The target was a YdhG-like domain-containing protein from Cytophagales, or possibly one domain of it, with the sequence: MTASNKVAENVDDYIADFPDEVKNRLLQLRNLIKSTVPEVEEYISYAMPAYTYHGVLIYFSAFKNHIGLYSVPNLHPDFLEKFKPYKTGRGSVQFPHNKALPLDFIKEILEFRISENLKK

The starting design was a 65-residue minibinder: MNIRKMFEVLDYIERTKPLSPKEKVLIKQLKAALSEKNPSEDKVILIIDVMEHYEESYKVLMDYL

In silico complex, binder last:
């Protein structure tokens, strides 16, 4: 499997474009999202996997040294301490490839985002 | 938001950087968002944030929000 220079049209093709180590991490993340939100809509937006459930839920993408997760509550008071171990942007977090994905934390993020969307 | 400055920076980037296909899509989408009648700051921030993961220097665009 070789990485492609093109923008993928679906999440299967997006994940298939990465080396096996990164691909396995992306599959873990995708499977967590789909198992947490079985009715989630999955598509490509902004050149990356995108998910909606009663509005925008989450995005993710892979880079050379990390996975980026977007639309996360990293500035919310309940999450400030939890995000400190990670590099963050304005609504994003980076998970380095050289460490296990924190699947329990990512699930906590997803459940918070679901709750926010349902309250809208 | 200083939309004119953002376009100037984006045009400079397109002239001077080798861009991956994904970066080209992101720049196109950012220009489209900035061209909307009532540009969404949240959408602009998201796109710039994603761009920063490709190249940290894109964060200069945040100076013009």
């Amino acid at each position: 499997m070789t990485a492609s220079n093109k923008v993928a049209e679906n999440v299967d093709d997006y994940i298939a474009d990465f080396p096996d180590e990164v691909k396995n991490r992306l599959l873990q993340l995708r499977n967590l999202i789909k198992s947490t939100v079985p009715e989630v809509e999955e598509y490509i937006s902004y050149a990356m996997p995108a998910y909606t459930y009663h509005g925008v839920l989450i995005y993710f993408s892979a880079f050379k040294n990390h996975i980026g997760l977007y639309s996360v509550p990293n500035l919310h008071p309940d999450f400030l301490e939890k995000f400190k171990p990670y590099k963050t942007g304005r609504g994003s977090v980076q998970f380095p490839h050289n460490k296990a994905l924190p699947l329990d934390f990512i699930k906590e993020i997803l459940e918070f985002r679901i709750s926010e969307n349902l309250k809208k | 938001m200083n939309i004119r400055k953002m376009f100037e920076v984006l045009d400079y980037i397109e002239r001077t950087k080798p861009l991956s296909p994904k970066e080209k899509v992101l720049i196109k989408q950012l220009k489209a968002a900035l061209s909307e009648k009532n540009p969404s700051e949240d959408k602009v921030i998201l796109i710039i944030d994603v761009m920063e993961h490709y190249e940290e220097s894109y964060k200069v665009l945040m100076d013009y929000l």

The site combined the target's strand residues Met48, Tyr59, Phe63, His66, Tyr70, Ser92 and Gln94 with loops bearing Asn5, Val7, Tyr46, Ala47 and Arg90. The binder's second helix lay against the loops around Asn5 and Tyr46, while its third reached across the strands. All structures and outcomes described here were computed, and none was measured in an experiment.

## Aspartate 49 to glutamate

Mutating aspartate 49 to glutamate was expected to improve binding. In the binder's third helix, Asp49 had hydrogen-bonded to the target's Ser92. Glutamate kept that bond and added one to the backbone of Arg90, probably through its extra reach. Elsewhere, the binder's Lys22 gained contacts with the target's Ser4, Asn5 and Lys6, while its His53 lost hydrogen bonds to His66 and Tyr70. This variant became the current lead.

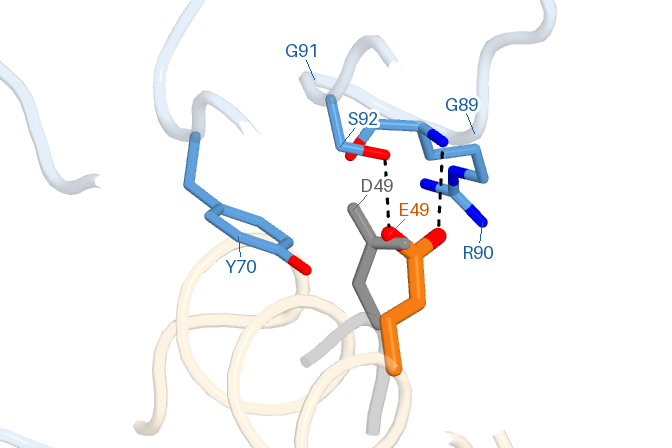
Aspartate 49 to glutamate near the target's Arg90 and Ser92, with the old side chain gray, the new one orange and target residues blue. Dashes in these pictures mark polar contacts in a single prediction; some don't hold up in repeat predictions, and the text doesn't count them.

## Aspartate 42 to asparagine

In predicted binding, the aspartate 42 to asparagine variant was essentially unchanged. Asp42, in the third helix, had only grazed the target's Arg90, and asparagine made no lasting contact. The negative charge apparently contributed little, and the lead was kept.

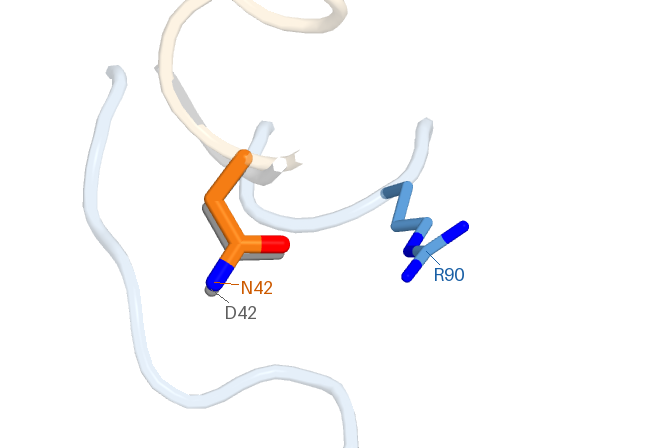
Aspartate 42 to asparagine, shown with the target's Arg90.

## Tyrosine 54 to tryptophan

Changing tyrosine 54 to tryptophan impaired modelled binding. Both rings rested against the target's Phe63 from the third helix, and the binder's His53 even gained hydrogen bonds to Tyr70 and Gln94. The contacts did not explain the decline, although the larger ring may have fitted less comfortably. Tyrosine was retained.

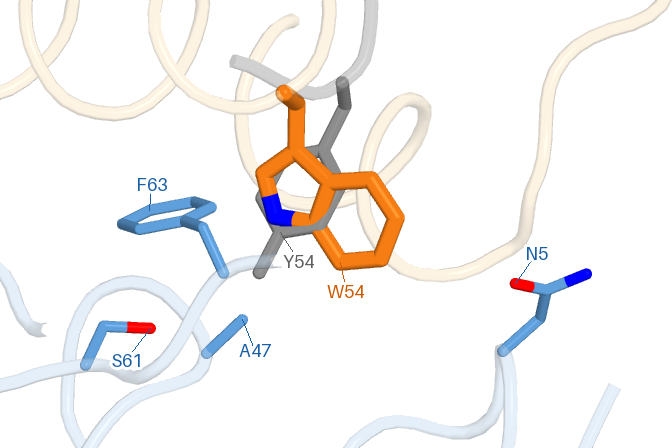
Tyrosine 54 to tryptophan, shown with the target's Ser61 and Phe63.

## Glutamine 29 to valine

The mutation of glutamine 29 to valine produced much weaker predicted binding. In the current lead, this second-helix glutamine lay against the target's Tyr46 and hydrogen-bonded to its backbone. Valine preserved only the packing, and the binder's Lys22 lost its bond to the backbone of the target's Ser4. A branched, nonpolar side chain may have been ill suited beside the polar backbone of this loop, and it was not adopted.

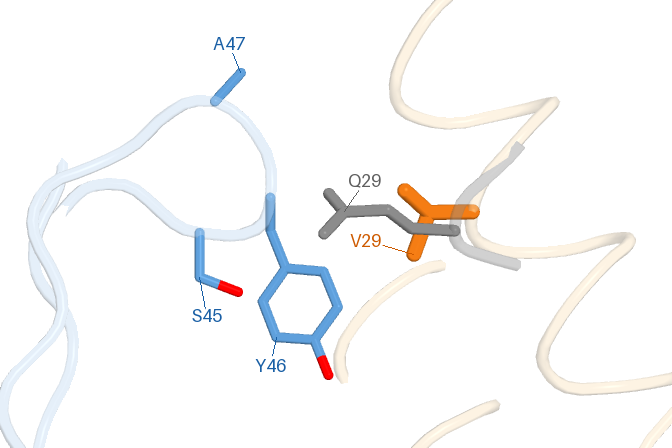
Glutamine 29 to valine beside the target's Ser45, Tyr46 and Ala47.

## Leucine 26 to methionine

With leucine 26 changed to methionine, binding was likely to be poorer. Either residue met the target's Tyr46 from the second helix, but the binder's Lys22 no longer touched Ala47. Leucine, which stayed, perhaps offered a firmer surface to the ring than the flexible methionine.

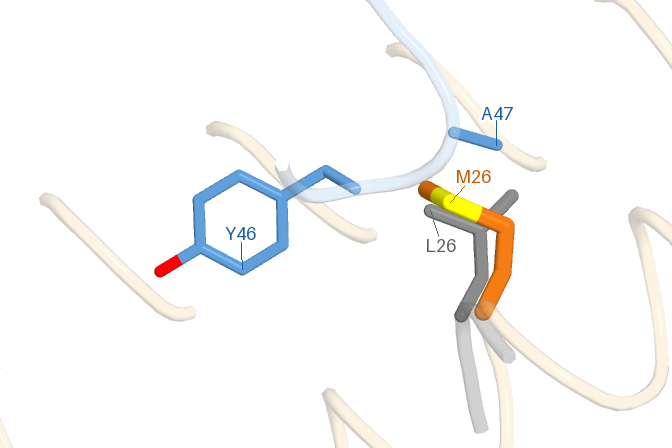
Leucine 26 to methionine beside the target's Tyr46 and Ala47.

## Glutamate 41 to aspartate

The glutamate 41 to aspartate variant was predicted to perform on par with the current lead. Glu41, in the third helix, had formed a salt bridge with the target's Arg90, which the shorter aspartate did not sustain. The bridge seemed dispensable, as ion pairs exposed to water often are. The lead stayed as it was.

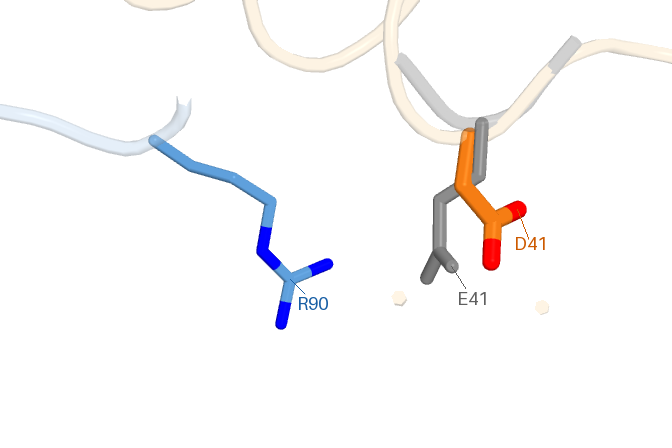
Glutamate 41 to aspartate, shown with the target's Arg90.

## Glutamine 29 to aspartate

Mutating glutamine 29 to aspartate was expected to strengthen binding. Aspartate still lay against the target's Tyr46 but, like valine, lacked the hydrogen bond to its backbone. Loss of that bond alone therefore could not account for the valine result. The position may instead have favored polar side chains, though the contacts left the advantage over glutamine unexplained. This variant, carrying Asp29 and Glu49, became the current lead.

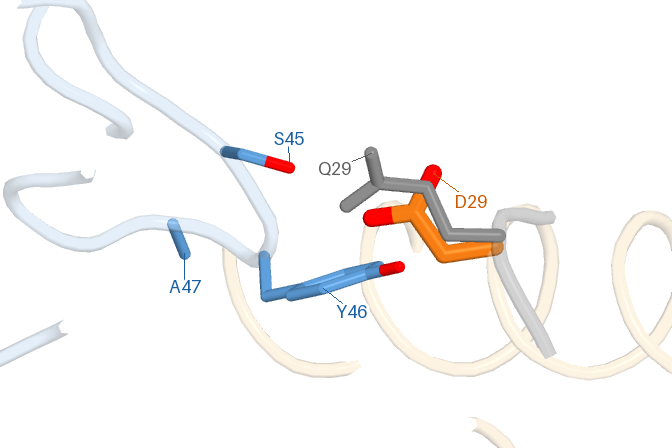
Glutamine 29 to aspartate beside the target's Ser45, Tyr46 and Ala47.

## Lysine 37 to proline

Computed binding was about the same for the lysine 37 to proline variant. Position 37 lay in a binder loop, where neither residue made steady contact with the target. The loop apparently accommodated proline's rigid backbone, but the mutation was not carried forward.

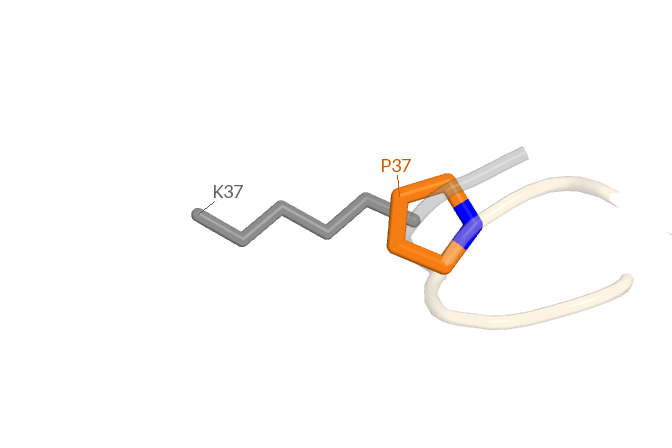
Lysine 37 to proline, with no target residue near enough to be drawn.

## Isoleucine 47 to tyrosine

Changing isoleucine 47 to tyrosine severely impaired predicted binding. Ile47 had pressed against the target's Tyr46 from the third helix, whereas the variant could not be placed on the target with confidence. A bulky aromatic ring plausibly exceeded the room available, and isoleucine was kept.

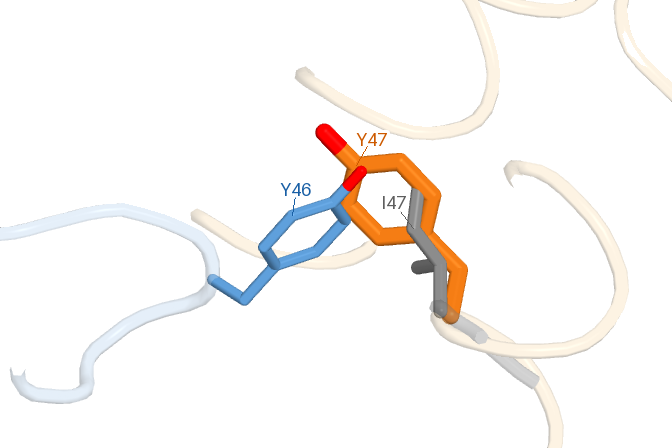
Isoleucine 47 to tyrosine beside the target's Tyr46.

## Isoleucine 47 to methionine

The mutation of isoleucine 47 to methionine produced weaker modelled binding. Methionine maintained the contact with the target's Tyr46, so no missing partner explained the result. As at binder position 26, a long, flexible chain may have served less well than a compact, branched one. The lead was unchanged.

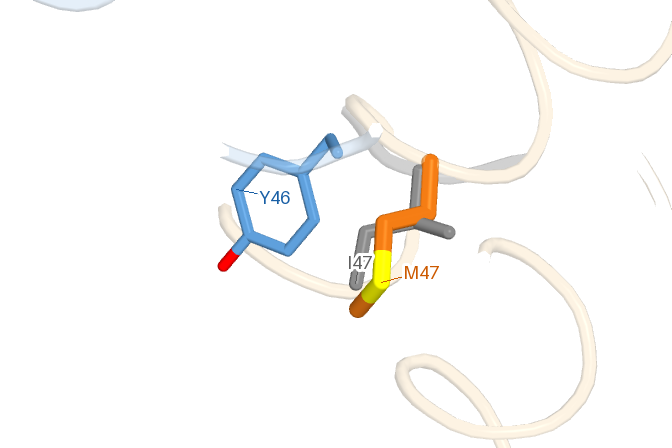
Isoleucine 47 to methionine beside the target's Tyr46.

## Leucine 46 to glutamate

With leucine 46 changed to glutamate, binding was likely to be far poorer. The binder's Leu46, in the third helix, had nestled among the target's Tyr46, Tyr59 and Tyr70. With glutamate, no reliable arrangement of the complex emerged. Burying a charge among these rings would probably have been costly, and leucine remained.

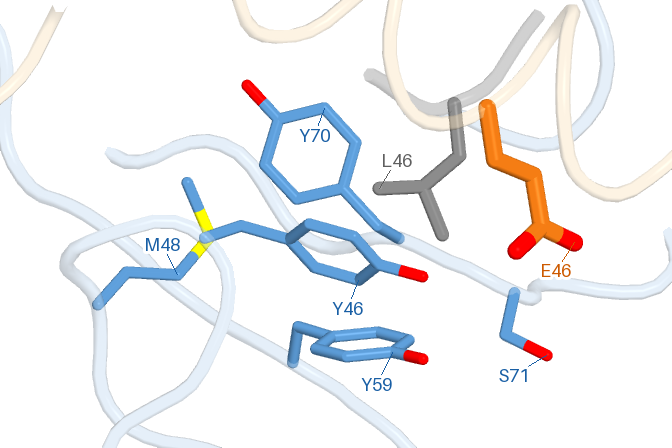
Leucine 46 to glutamate near the target's Tyr46, Met48, Tyr59 and Tyr70.

## Tyrosine 54 to tryptophan, with Asp29 present

Made on the lead that now included Asp29, the tyrosine 54 to tryptophan variant was again predicted to perform worse. Tryptophan still contacted the target's Phe63 and found no additional partner. The same result in both backgrounds suggested a local preference for the smaller tyrosine, which was retained.

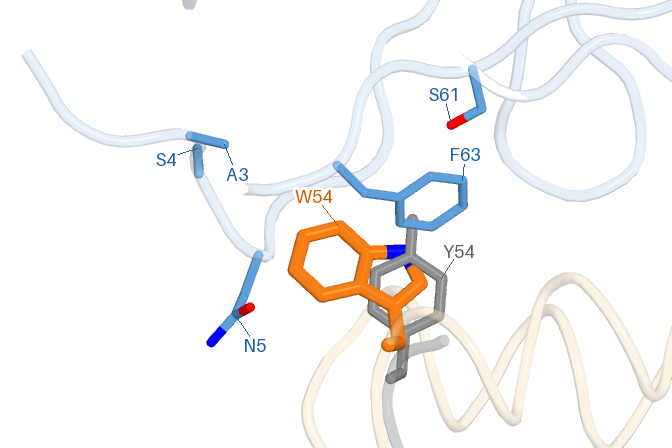
Tyrosine 54 to tryptophan, shown with the target's Asn5, Ser61 and Phe63.

## Leucine 46 to arginine

Mutating leucine 46 to arginine was expected to weaken binding greatly. Leucine's fit among the target's Tyr46, Tyr59 and Tyr70 gave way to a complex whose geometry was uncertain. Although arginine can stack on aromatic rings, neither sign of charge had been tolerated here, suggesting a need for nonpolar packing. The lead was kept.

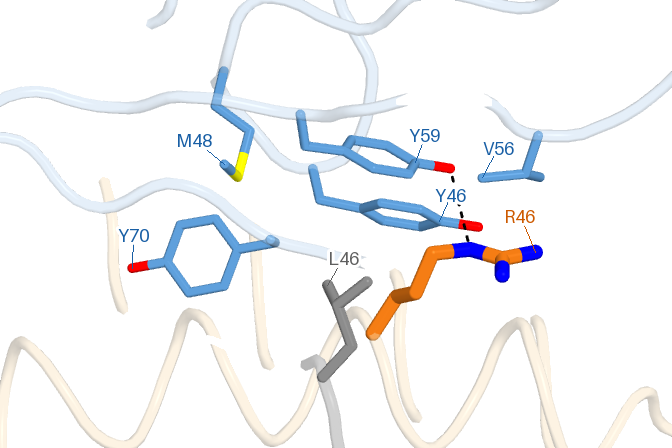
Leucine 46 to arginine near the target's Tyr46, Met48, Tyr59 and Tyr70.

## Histidine 53 to glutamine

In predicted binding, the histidine 53 to glutamine variant was improved. In the current lead, His53 of the third helix touched the target's Phe63 and His66 without hydrogen-bonding to either. Glutamine kept the Phe63 contact and formed a hydrogen bond to His66, a link that had been lost when Glu49 was introduced. Its flexible amide probably reached a better geometry than the rigid ring could. This variant became the current lead, with Asp29, Glu49 and Gln53.

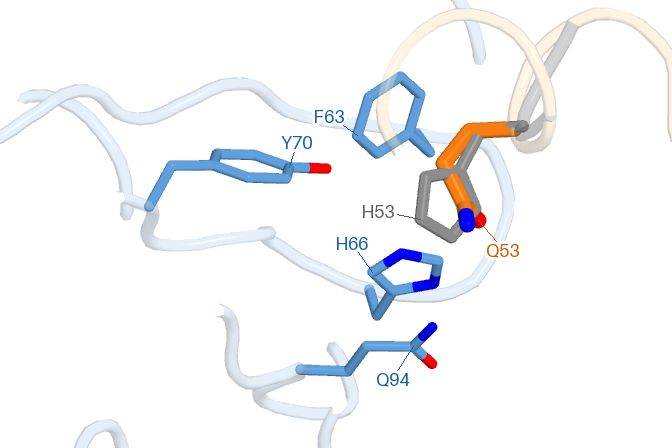
Histidine 53 to glutamine near the target's Phe63, His66, Tyr70 and Gln94.

## Isoleucine 47 to leucine

Changing isoleucine 47 to leucine made little difference to modelled binding. Leucine likewise rested on the target's Tyr46, although the binder's Lys22 lost its bond to the backbone of Ser4. Set beside tyrosine and methionine, this suggested that the position accepted branched aliphatic residues of about this size. Isoleucine stayed in the lead.

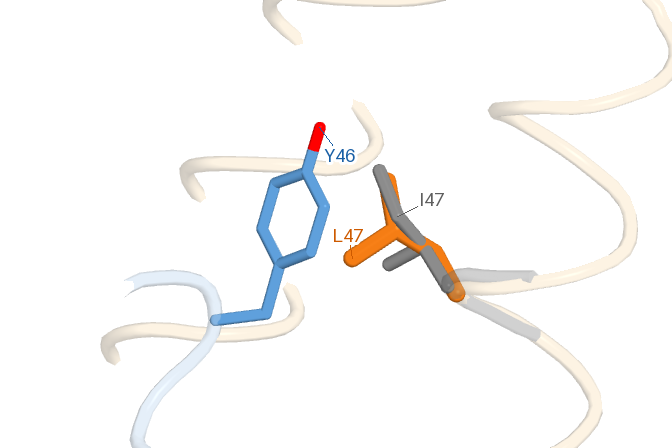
Isoleucine 47 to leucine beside the target's Tyr46.

## Leucine 46 to proline

The mutation of leucine 46 to proline produced much weaker predicted binding. Of the three target tyrosines that leucine had engaged, proline only brushed Tyr70. Though nonpolar, it was probably too short to fill the space and may also have distorted the helix. It was not adopted.

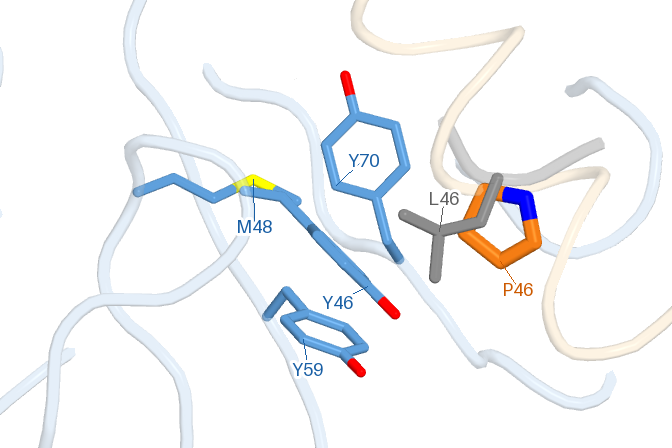
Leucine 46 to proline near the target's Tyr46, Met48, Tyr59 and Tyr70.

## Glutamine 53 to leucine

With glutamine 53 changed to leucine, binding was likely to be far poorer. Leucine kept the contact with the target's Phe63 but could not hydrogen-bond to His66, and the binder's Ser20 lost touch with the target's Asn5. Together with the histidine comparison, this pointed to the value of a well-placed polar group. Glutamine was retained.

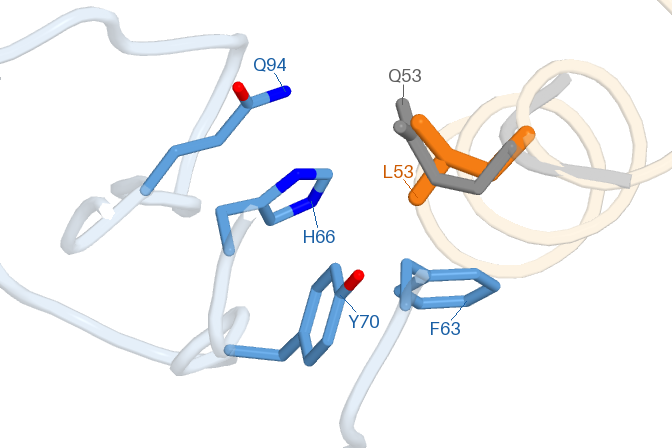
Glutamine 53 to leucine near the target's Phe63, His66, Tyr70 and Gln94.

## The final design and the target's preferences

The best design overall combined aspartate 49 to glutamate, glutamine 29 to aspartate and histidine 53 to glutamine. Its interface was modelled with confidence, and it was predicted to bind far better than the starting design. Its sequence was: MNIRKMFEVLDYIERTKPLSPKEKVLIKDLKAALSEKNPSEDKVILIIEVMEQYEESYKVLMDYL

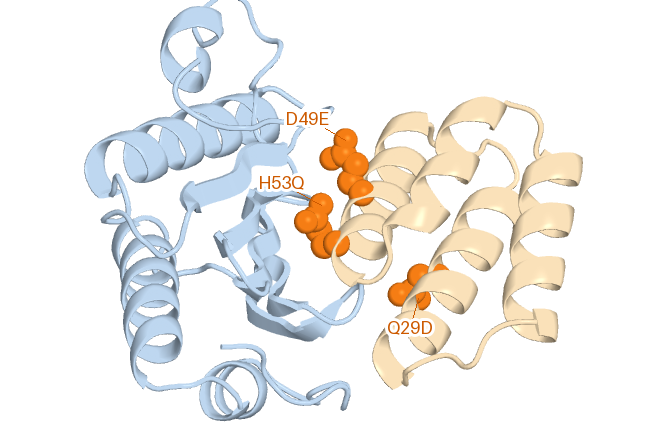
The final complex, with the target pale blue, the binder pale orange and the side chains that differ from the start as orange spheres.

The predictions favored a nonpolar center built from branched aliphatic residues: leucine at binder position 46 among the target's three tyrosines, with leucine at 26 and isoleucine or leucine at 47 against the target's Tyr46. Around it they favored specific polar side chains on the binder: glutamate at 49 for the target's Ser92 and Arg90 backbone, glutamine at 53 for His66, and aspartate at 29 beside Tyr46. Tyrosine was preferred at binder position 54, against the target's Phe63. The binder's Lys22 and Val50 also made several contacts but were not varied, while the mutations at 37, 41 and 42 mattered little.

The predictions weighed most heavily against charge or proline at binder position 46, tyrosine at 47, and the nonpolar valine at 29 or leucine at 53. They also disfavored methionine at 26 or 47 and tryptophan at 54, even though each preserved the original contact.